User: How can a minibinder cover a site that mixes oily methionines and phenylalanines with charged side chains? The target is PRTRC system protein E from Lentihominibacter, and the binder has 68 residues.

Target: MKKEFTHYGQKVLLAGNRSRYEMILEKNNVEYIPLPILSKTYRVVKYNNKYAVILTKEAEDDLESVIVTEALPDDLNIDALIVDVFSQLRGEKPAKMPTKAMAILHDAEKLLQEKQSRTGTPLTGDSYFTEMAGALEIYGGTEYLKTLPHDDIAPDYWDQLMAAKPAAFVMPLSPQPDNAPQPLGQQPAPASAGNPFPDMSQAESMEALMSFFGSAKKED

Starting binder: PSKEERRRIRDSVLEYGYYDGVEIESKYGKHMWDFDLDGKNVNVYVFSGDYFVSEFQISLSFFLELVQ

The predicted pose of the binder on its target:
């Protein structure tokens, strides 16, 4: 099923198969982005310069879909996007306004997204919470956040954020040179638990692809 | 595939960087194909059911010629 949505002027595609997309992510060692909201119903990645949302088995709508967005403006709020898309799918009203604590987290996350864009380094895993705590210093820090209602922030996320030691937040003035080539989509995957056995060589796959479209001019 | 199917594939990859669930039957069997734009290249993933059977990359320009 493929459906197009609009979220505050941004185009969003509901598409994909969860099982296949999770296989791609696992094969390429892609980690999920931590979410401020409770993430029992979906998971989020940034992969190939776009955001993807993977619906979990716990999702009430039984949607096994991946929401893929193109690289979007700096003001993209992933949590609000996900809630808005689910509300539109169900014919429900838009989500409630976030708490002030959640709104501040979204602003700080925009700063991290900009830093990631300038450095080319994904902010996932062990450094995420220290970098987020550092960005929050612009908005009064975690000490201020503690004084605010935060009912819409997942407890595990909150605890990790409150325990993180803030990193000095430095926004580079321009992208730094990076000498390391990054193989994207071609990294050999570790042996998968699904015991995948390739039935097709790359040459056989290319032949099938070119035959299917029937417009193939020789590529060799 | 029809002109409309080609246009849907092309427009989706250009606009969203993604198009999945293209079912291709060939002499090698029936497989599901997913396309994921990665800069100036398209990552191609081929599945038999829930099993990965091929993965490779083509240039965006070659992809656009194919779906033209």

Expert: It has to bury the nonpolar groups while leaving the charges with partners or water. All structures and outcomes here come from computed models of the complex, with nothing measured.

User: The first candidate changes the binder's tyrosine 19 to glutamate, aspartate 38 to lysine and tyrosine 45 to histidine. How does it fare?

Expert: It scores far below the start, with no reliable binding arrangement. In the starting design, these residues rest against target Lys2, Asn48 and Ile24, respectively. Losing both tyrosines may remove useful nonpolar surface, but the three effects cannot be separated.

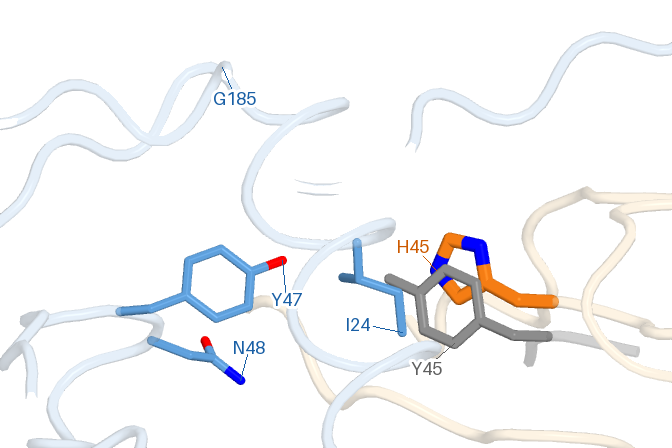
Tyrosine 45 to histidine near target Ile24, Tyr47 and Asn48, with the old side chain gray, the new one orange and target residues blue. In every panel, a dashed line is a polar contact in that particular model; the text follows the consensus of the predictions, so the two can differ.

User: What about isoleucine 9 to tryptophan, aspartate 50 to serine and phenylalanine 56 to tyrosine?

Expert: This ranks worse than the start. Trp9 adds target Phe212 to the existing Phe213 contact, and position 50 stays peripheral. Tyr56 hydrogen-bonds to the backbone of target Ser205 but loses Leu209, while binder Arg6 loses its bond to the target's Phe213 backbone. The gains apparently fail to repay the losses.

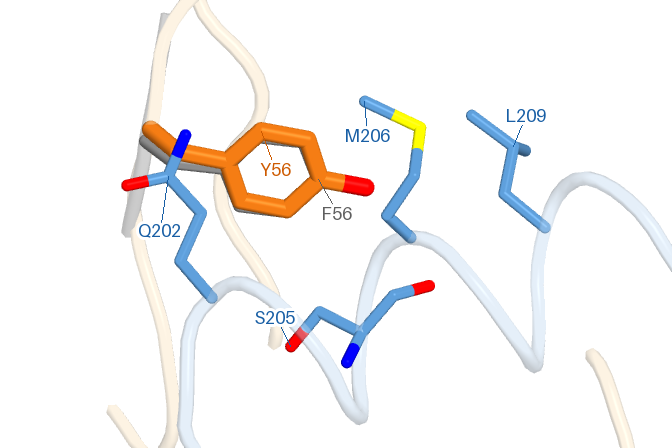
Phenylalanine 56 to tyrosine beside target Gln202, Ser205, Met206 and Leu209.

User: And tyrosine 16 to leucine with glycine 21 to alanine?

Expert: The modelled interaction gets weaker. In the first helix, Leu16 keeps target Lys11, Val12 and Leu13 but no longer reaches Glu4. Ala21 adds little, and neighbouring Asp20 loses contacts with target Gly16 and Asn17. Either the shorter side chain or a disturbed strand could be responsible.

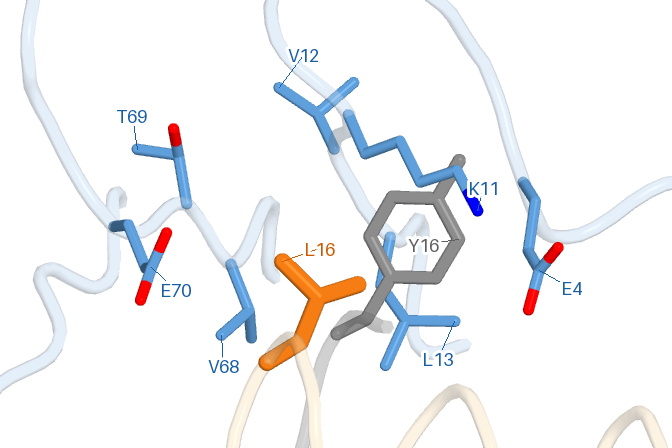
Tyrosine 16 to leucine among target Glu4, Lys11, Val12 and Leu13.

User: Suppose we change tyrosine 18 to proline, phenylalanine 35 to asparagine and isoleucine 58 to leucine.

Expert: That ranks far worse, and its placement is uncertain. Tyr18 normally lies against target Tyr21 and Val68, Phe35 against Leu209, and Ile58 against Met206. Two rings disappear, and proline, lacking a backbone NH, may also disrupt its strand.

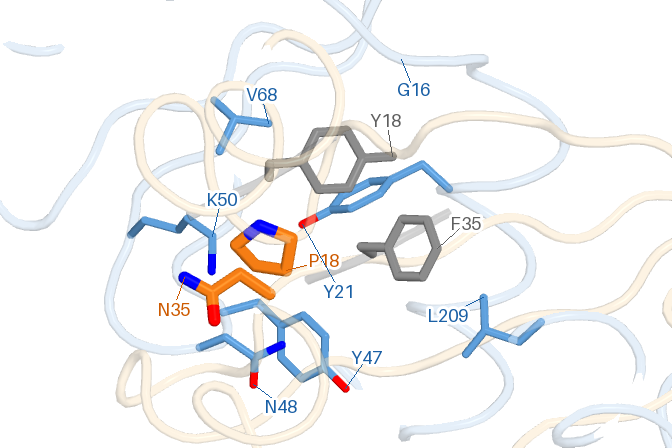
Tyrosine 18 to proline and phenylalanine 35 to asparagine, overlaid on the earlier pose near target Tyr21, Val68 and Leu209.

User: How about aspartate 36 to glutamate, phenylalanine 52 to glutamate and phenylalanine 62 to leucine?

Expert: The predicted interaction becomes much weaker, with no dependable complex. Asp36 pairs with target Asn48 and Lys50, a geometry that a longer acid might miss. The mutations also remove the rings touching target Lys27 and covering Met206 and Met210.

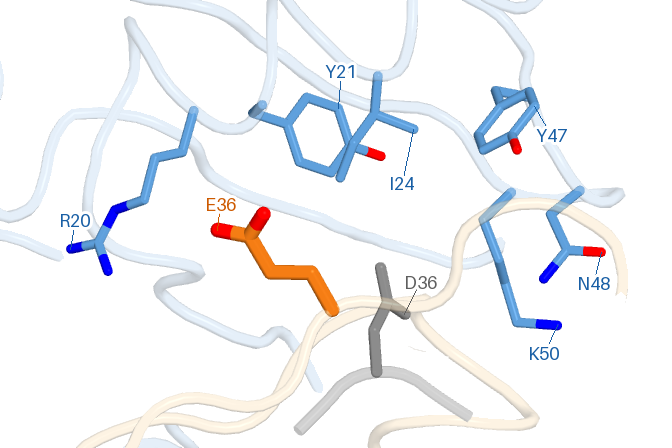
Aspartate 36 to glutamate near target Tyr47, Asn48 and Lys50.

User: What happens with glycine 21 to serine and leucine 37 to aspartate?

Expert: It scores above the start and becomes the running best, so both mutations carry forward. Glycine only grazes target Arg20, whereas Ser21 hydrogen-bonds to it. Asp37 loses a backbone bond to target Lys50, while binder Tyr18, Ile24 and Ser26 gain packing. The hydroxyl is a plausible contributor, though neither mutation is tested alone.

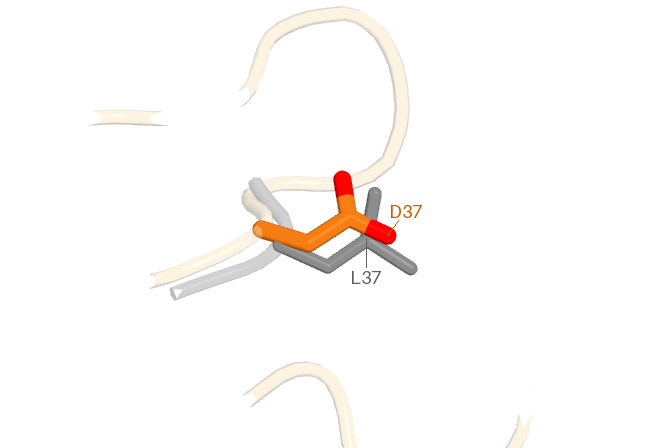
Leucine 37 to aspartate, with no target residue near enough to draw.

User: From there, what do glutamate 23 to serine and phenylalanine 47 to leucine do?

Expert: They rank far worse than the running best, leaving the docking unresolved. Glu23 hardly meets the target, but Phe47 spans target Arg20, Met23 and Ile24. Leucine may be too small for that stretch of helix.

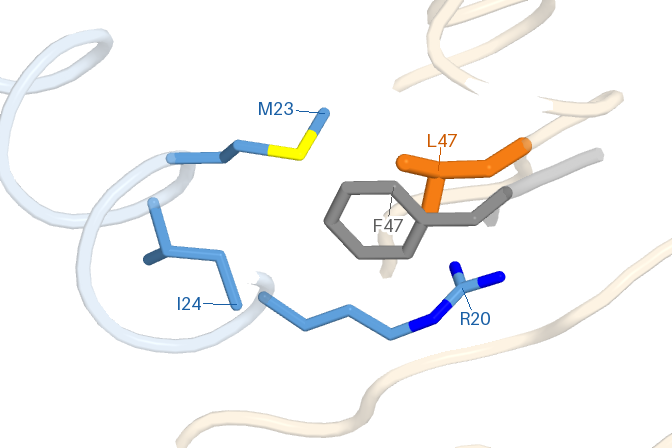
Phenylalanine 47 to leucine beside target Arg20, Met23 and Ile24.

User: And aspartate 38 to asparagine with glycine 49 to alanine?

Expert: The pair scores far below the running best, without a trustworthy placement. Asp38 touches target Asn48 and Gly49 merely brushes Arg20, so contacts explain little. Both are loop residues, and replacing glycine might strain a turn.

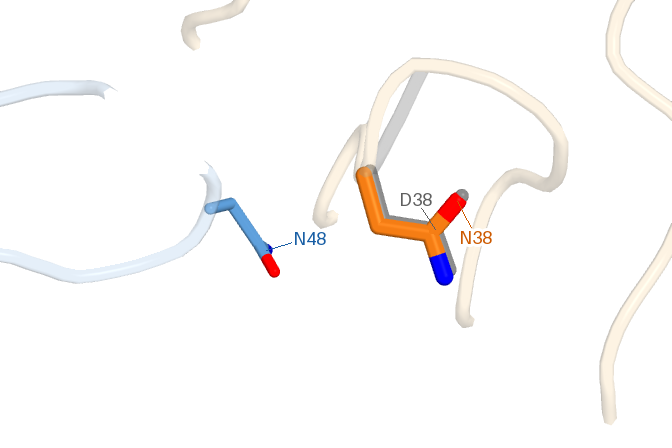
Aspartate 38 to asparagine, overlaid on the earlier pose near target Asn48.

User: Take glycine 17 to methionine, serine 54 to aspartate and phenylalanine 56 to methionine.

Expert: The modelled interaction gets much weaker and has no settled geometry. Ser54 hydrogen-bonds to target Ser205, and Phe56 covers the surrounding helix. A charge and a flexible chain may suit that surface poorly, while Met17 could crowd the loop near target Lys50.

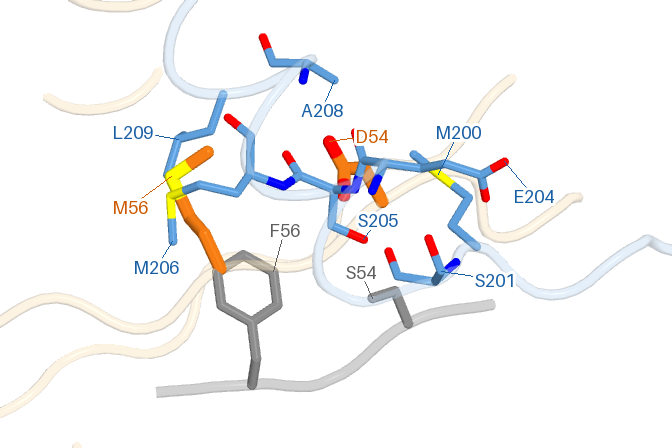
Phenylalanine 56 to methionine and serine 54 to aspartate, overlaid on the earlier pose near target Ser205, Met206 and Leu209.

User: What of aspartate 20 to asparagine and tryptophan 33 to tyrosine?

Expert: This candidate ranks far worse, with no convincing fit. Asp20 forms a salt bridge with target Arg20, which neutral asparagine cannot preserve. Trp33 lies along target Ser205, Ala208 and Leu209, where tyrosine offers a smaller ring. This pairing alone cannot show which matters.

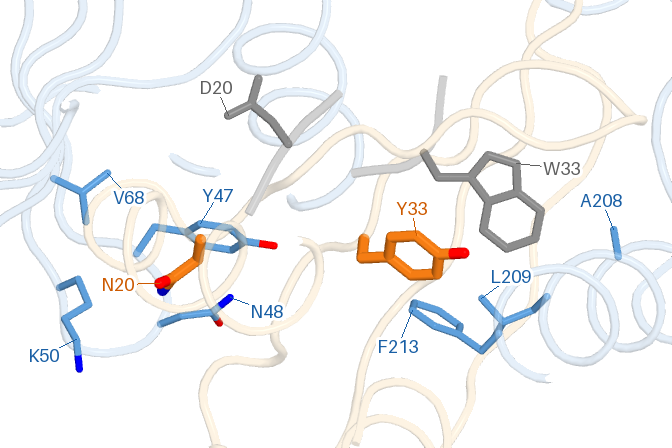
Aspartate 20 to asparagine and tryptophan 33 to tyrosine, overlaid on the earlier pose with target Lys50, Ala208 and Leu209.

User: How do arginine 6 to tyrosine, histidine 31 to tyrosine and valine 67 to isoleucine compare?

Expert: They score far below the running best, and the binder's position is unclear. Arg6 and Val67 both touch target Phe213, while His31 meets Met200. Tyrosine may miss arginine's hydrogen bond to the Phe213 backbone, and extra bulk could crowd either site.

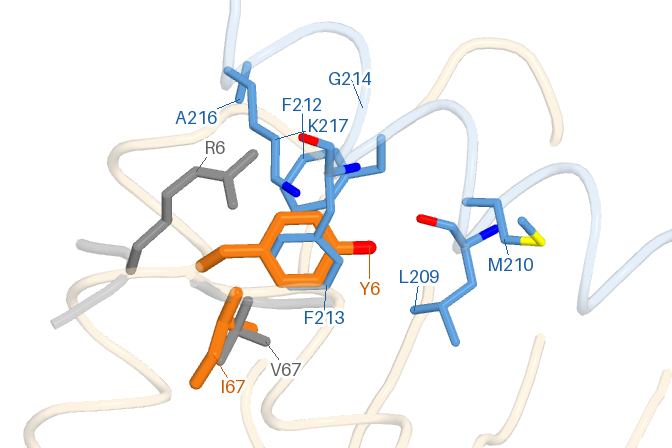
Arginine 6 to tyrosine and valine 67 to isoleucine, overlaid on the earlier pose around target Phe212 and Phe213.

User: Consider histidine 31 to phenylalanine, tryptophan 33 to phenylalanine and glutamate 55 to leucine.

Expert: The predicted interaction is much weaker, again without a credible arrangement. Leucine cannot keep Glu55's salt bridge to target Lys27, and the rings facing target Met200 and Ser205 lose their polar atoms. Greasier side chains evidently are not enough here.

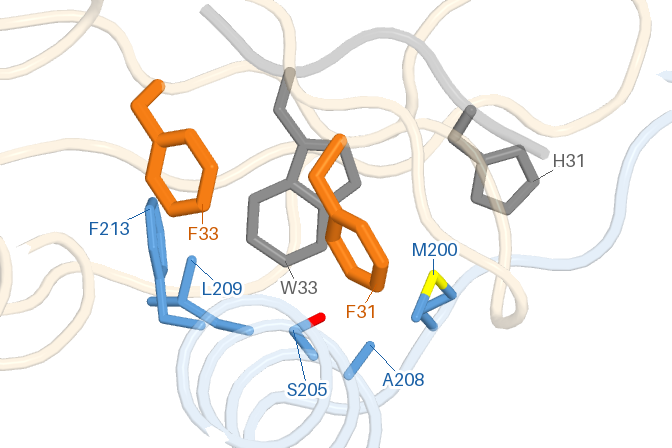
Tryptophan 33 and histidine 31 to phenylalanine, overlaid on the earlier pose near target Met200, Ser205 and Leu209.

User: What about glutamate 5 to methionine, tryptophan 33 to tyrosine and serine 48 to aspartate?

Expert: This ranks better, and all three carry forward in the new running best. Met5 reaches target Phe212, where glutamate has no stable contact. Tyr33 gives up target Ala208 but keeps Leu209 and hydrogen-bonds to the Ser205 backbone. Asp48 largely withdraws from target Phe197. Credit cannot be divided, but tyrosine 33 is tolerated here, casting suspicion on asparagine 20 in the earlier pairing.

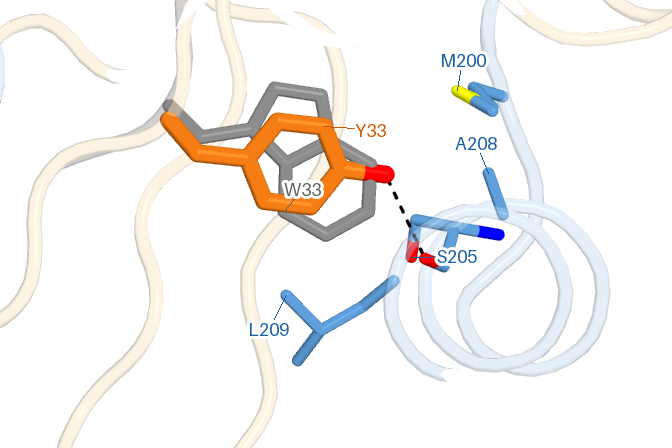
Tryptophan 33 to tyrosine beside target Met200, Ser205, Ala208 and Leu209.

User: And tyrosine 33 to valine with serine 54 to leucine?

Expert: It scores far below the new running best, with no reliable docking. Both original hydroxyls bond to target Ser205, and Ser54 also bonds to the Met200 backbone. Neither replacement side chain can do this, and valine probably covers target Leu209 less well.

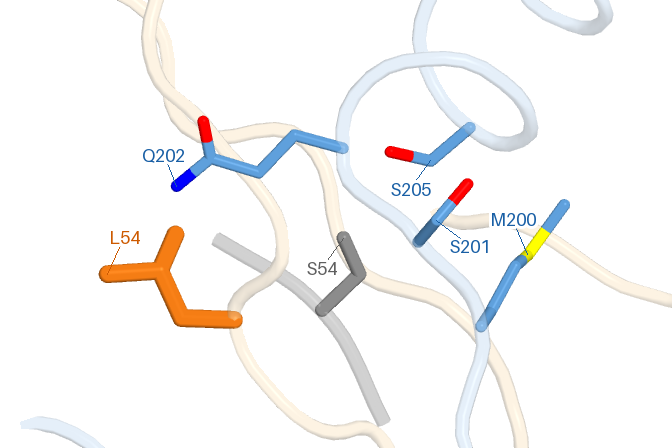
Serine 54 to leucine, overlaid on the earlier pose near target Met200, Gln202 and Ser205.

User: What follows from tyrosine 18 to valine, aspartate 48 to serine and isoleucine 58 to valine?

Expert: The modelled interaction gets much weaker and its geometry is doubtful. Tyr18 now spans target Leu13, Gly16, Tyr21 and Val68, probably too broad a patch for valine. The other two positions make only glancing contact, so the ring is the leading suspect.

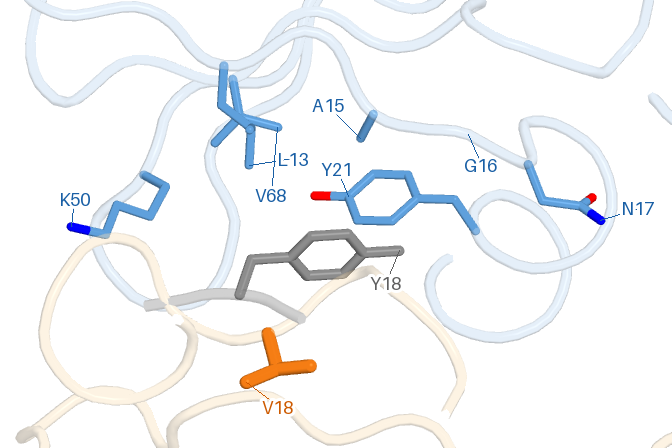
Tyrosine 18 to valine among target Leu13, Gly16, Tyr21 and Val68.

User: How about glutamate 15 to aspartate, aspartate 20 to proline and tyrosine 45 to arginine?

Expert: That ranks far worse, with no well-defined complex. Shortening Glu15 may break its salt bridge to target Lys11, and proline removes the charge facing Arg20. Arginine also replaces a ring that covers target Ile24 and hydrogen-bonds to Tyr47 and Asn48.

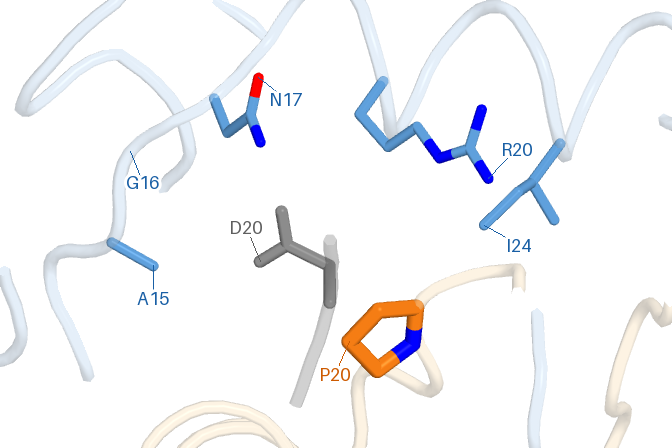
Aspartate 20 to proline near target Gly16, Asn17 and Arg20.

User: And aspartate 34 to alanine with tyrosine 51 to aspartate?

Expert: It scores far below the running best. Ala34 loses the salt bridge to target Arg20, and Asp51 loses tyrosine's contact with target Asn195. Binder Tyr18 and Tyr19 also shed contacts, and a salt bridge gained between Glu55 and target Lys27 apparently cannot compensate.

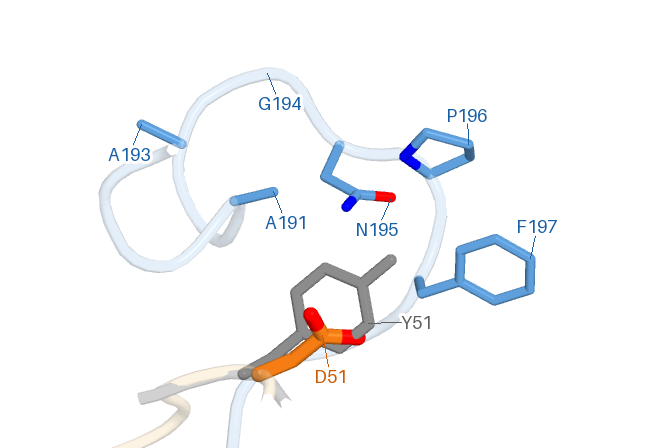
Tyrosine 51 to aspartate near target Gly194, Asn195 and Phe197.

User: Which design is best overall?

Expert: The one combining glutamate 5 to methionine, glycine 21 to serine, tryptophan 33 to tyrosine, leucine 37 to aspartate and serine 48 to aspartate. It ranks far better than the start, with a confidently predicted interface.

Final binder: PSKEMRRRIRDSVLEYGYYDSVEIESKYGKHMYDFDDDGKNVNVYVFDGDYFVSEFQISLSFFLELVQ

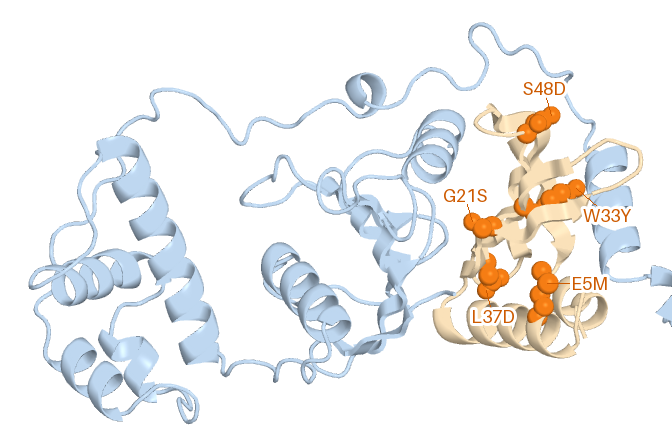
The whole final complex, with the target pale blue, the binder pale orange and side chains differing from the start as orange spheres.

User: So what does this target want from a binder?

Expert: The predictions favor nonpolar cover for target Leu209, Met210, Phe212 and Phe213, supplied by binder Met5, Ile9, Ile24, Phe35, Phe56, Phe62 and Leu66. They also favor aromatic rings at binder positions 16, 18, 45 and 47, over target Leu13, Tyr21, Val68, Met23 and Ile24.

Among polar contacts, they favor binder Asp20, Ser21 and Asp34 around target Arg20, acids at binder positions 15 and 36 facing target Lys11 and Lys50, and the hydroxyls of binder Tyr33 and Ser54 at target Ser205.

They argue against shrinking those aromatics, removing the acids beside target Arg20, putting proline in the binder's first strand, or trading hydrogen-bonding groups for plain hydrocarbon. Every candidate combines mutations, so these preferences remain inferences about individual positions.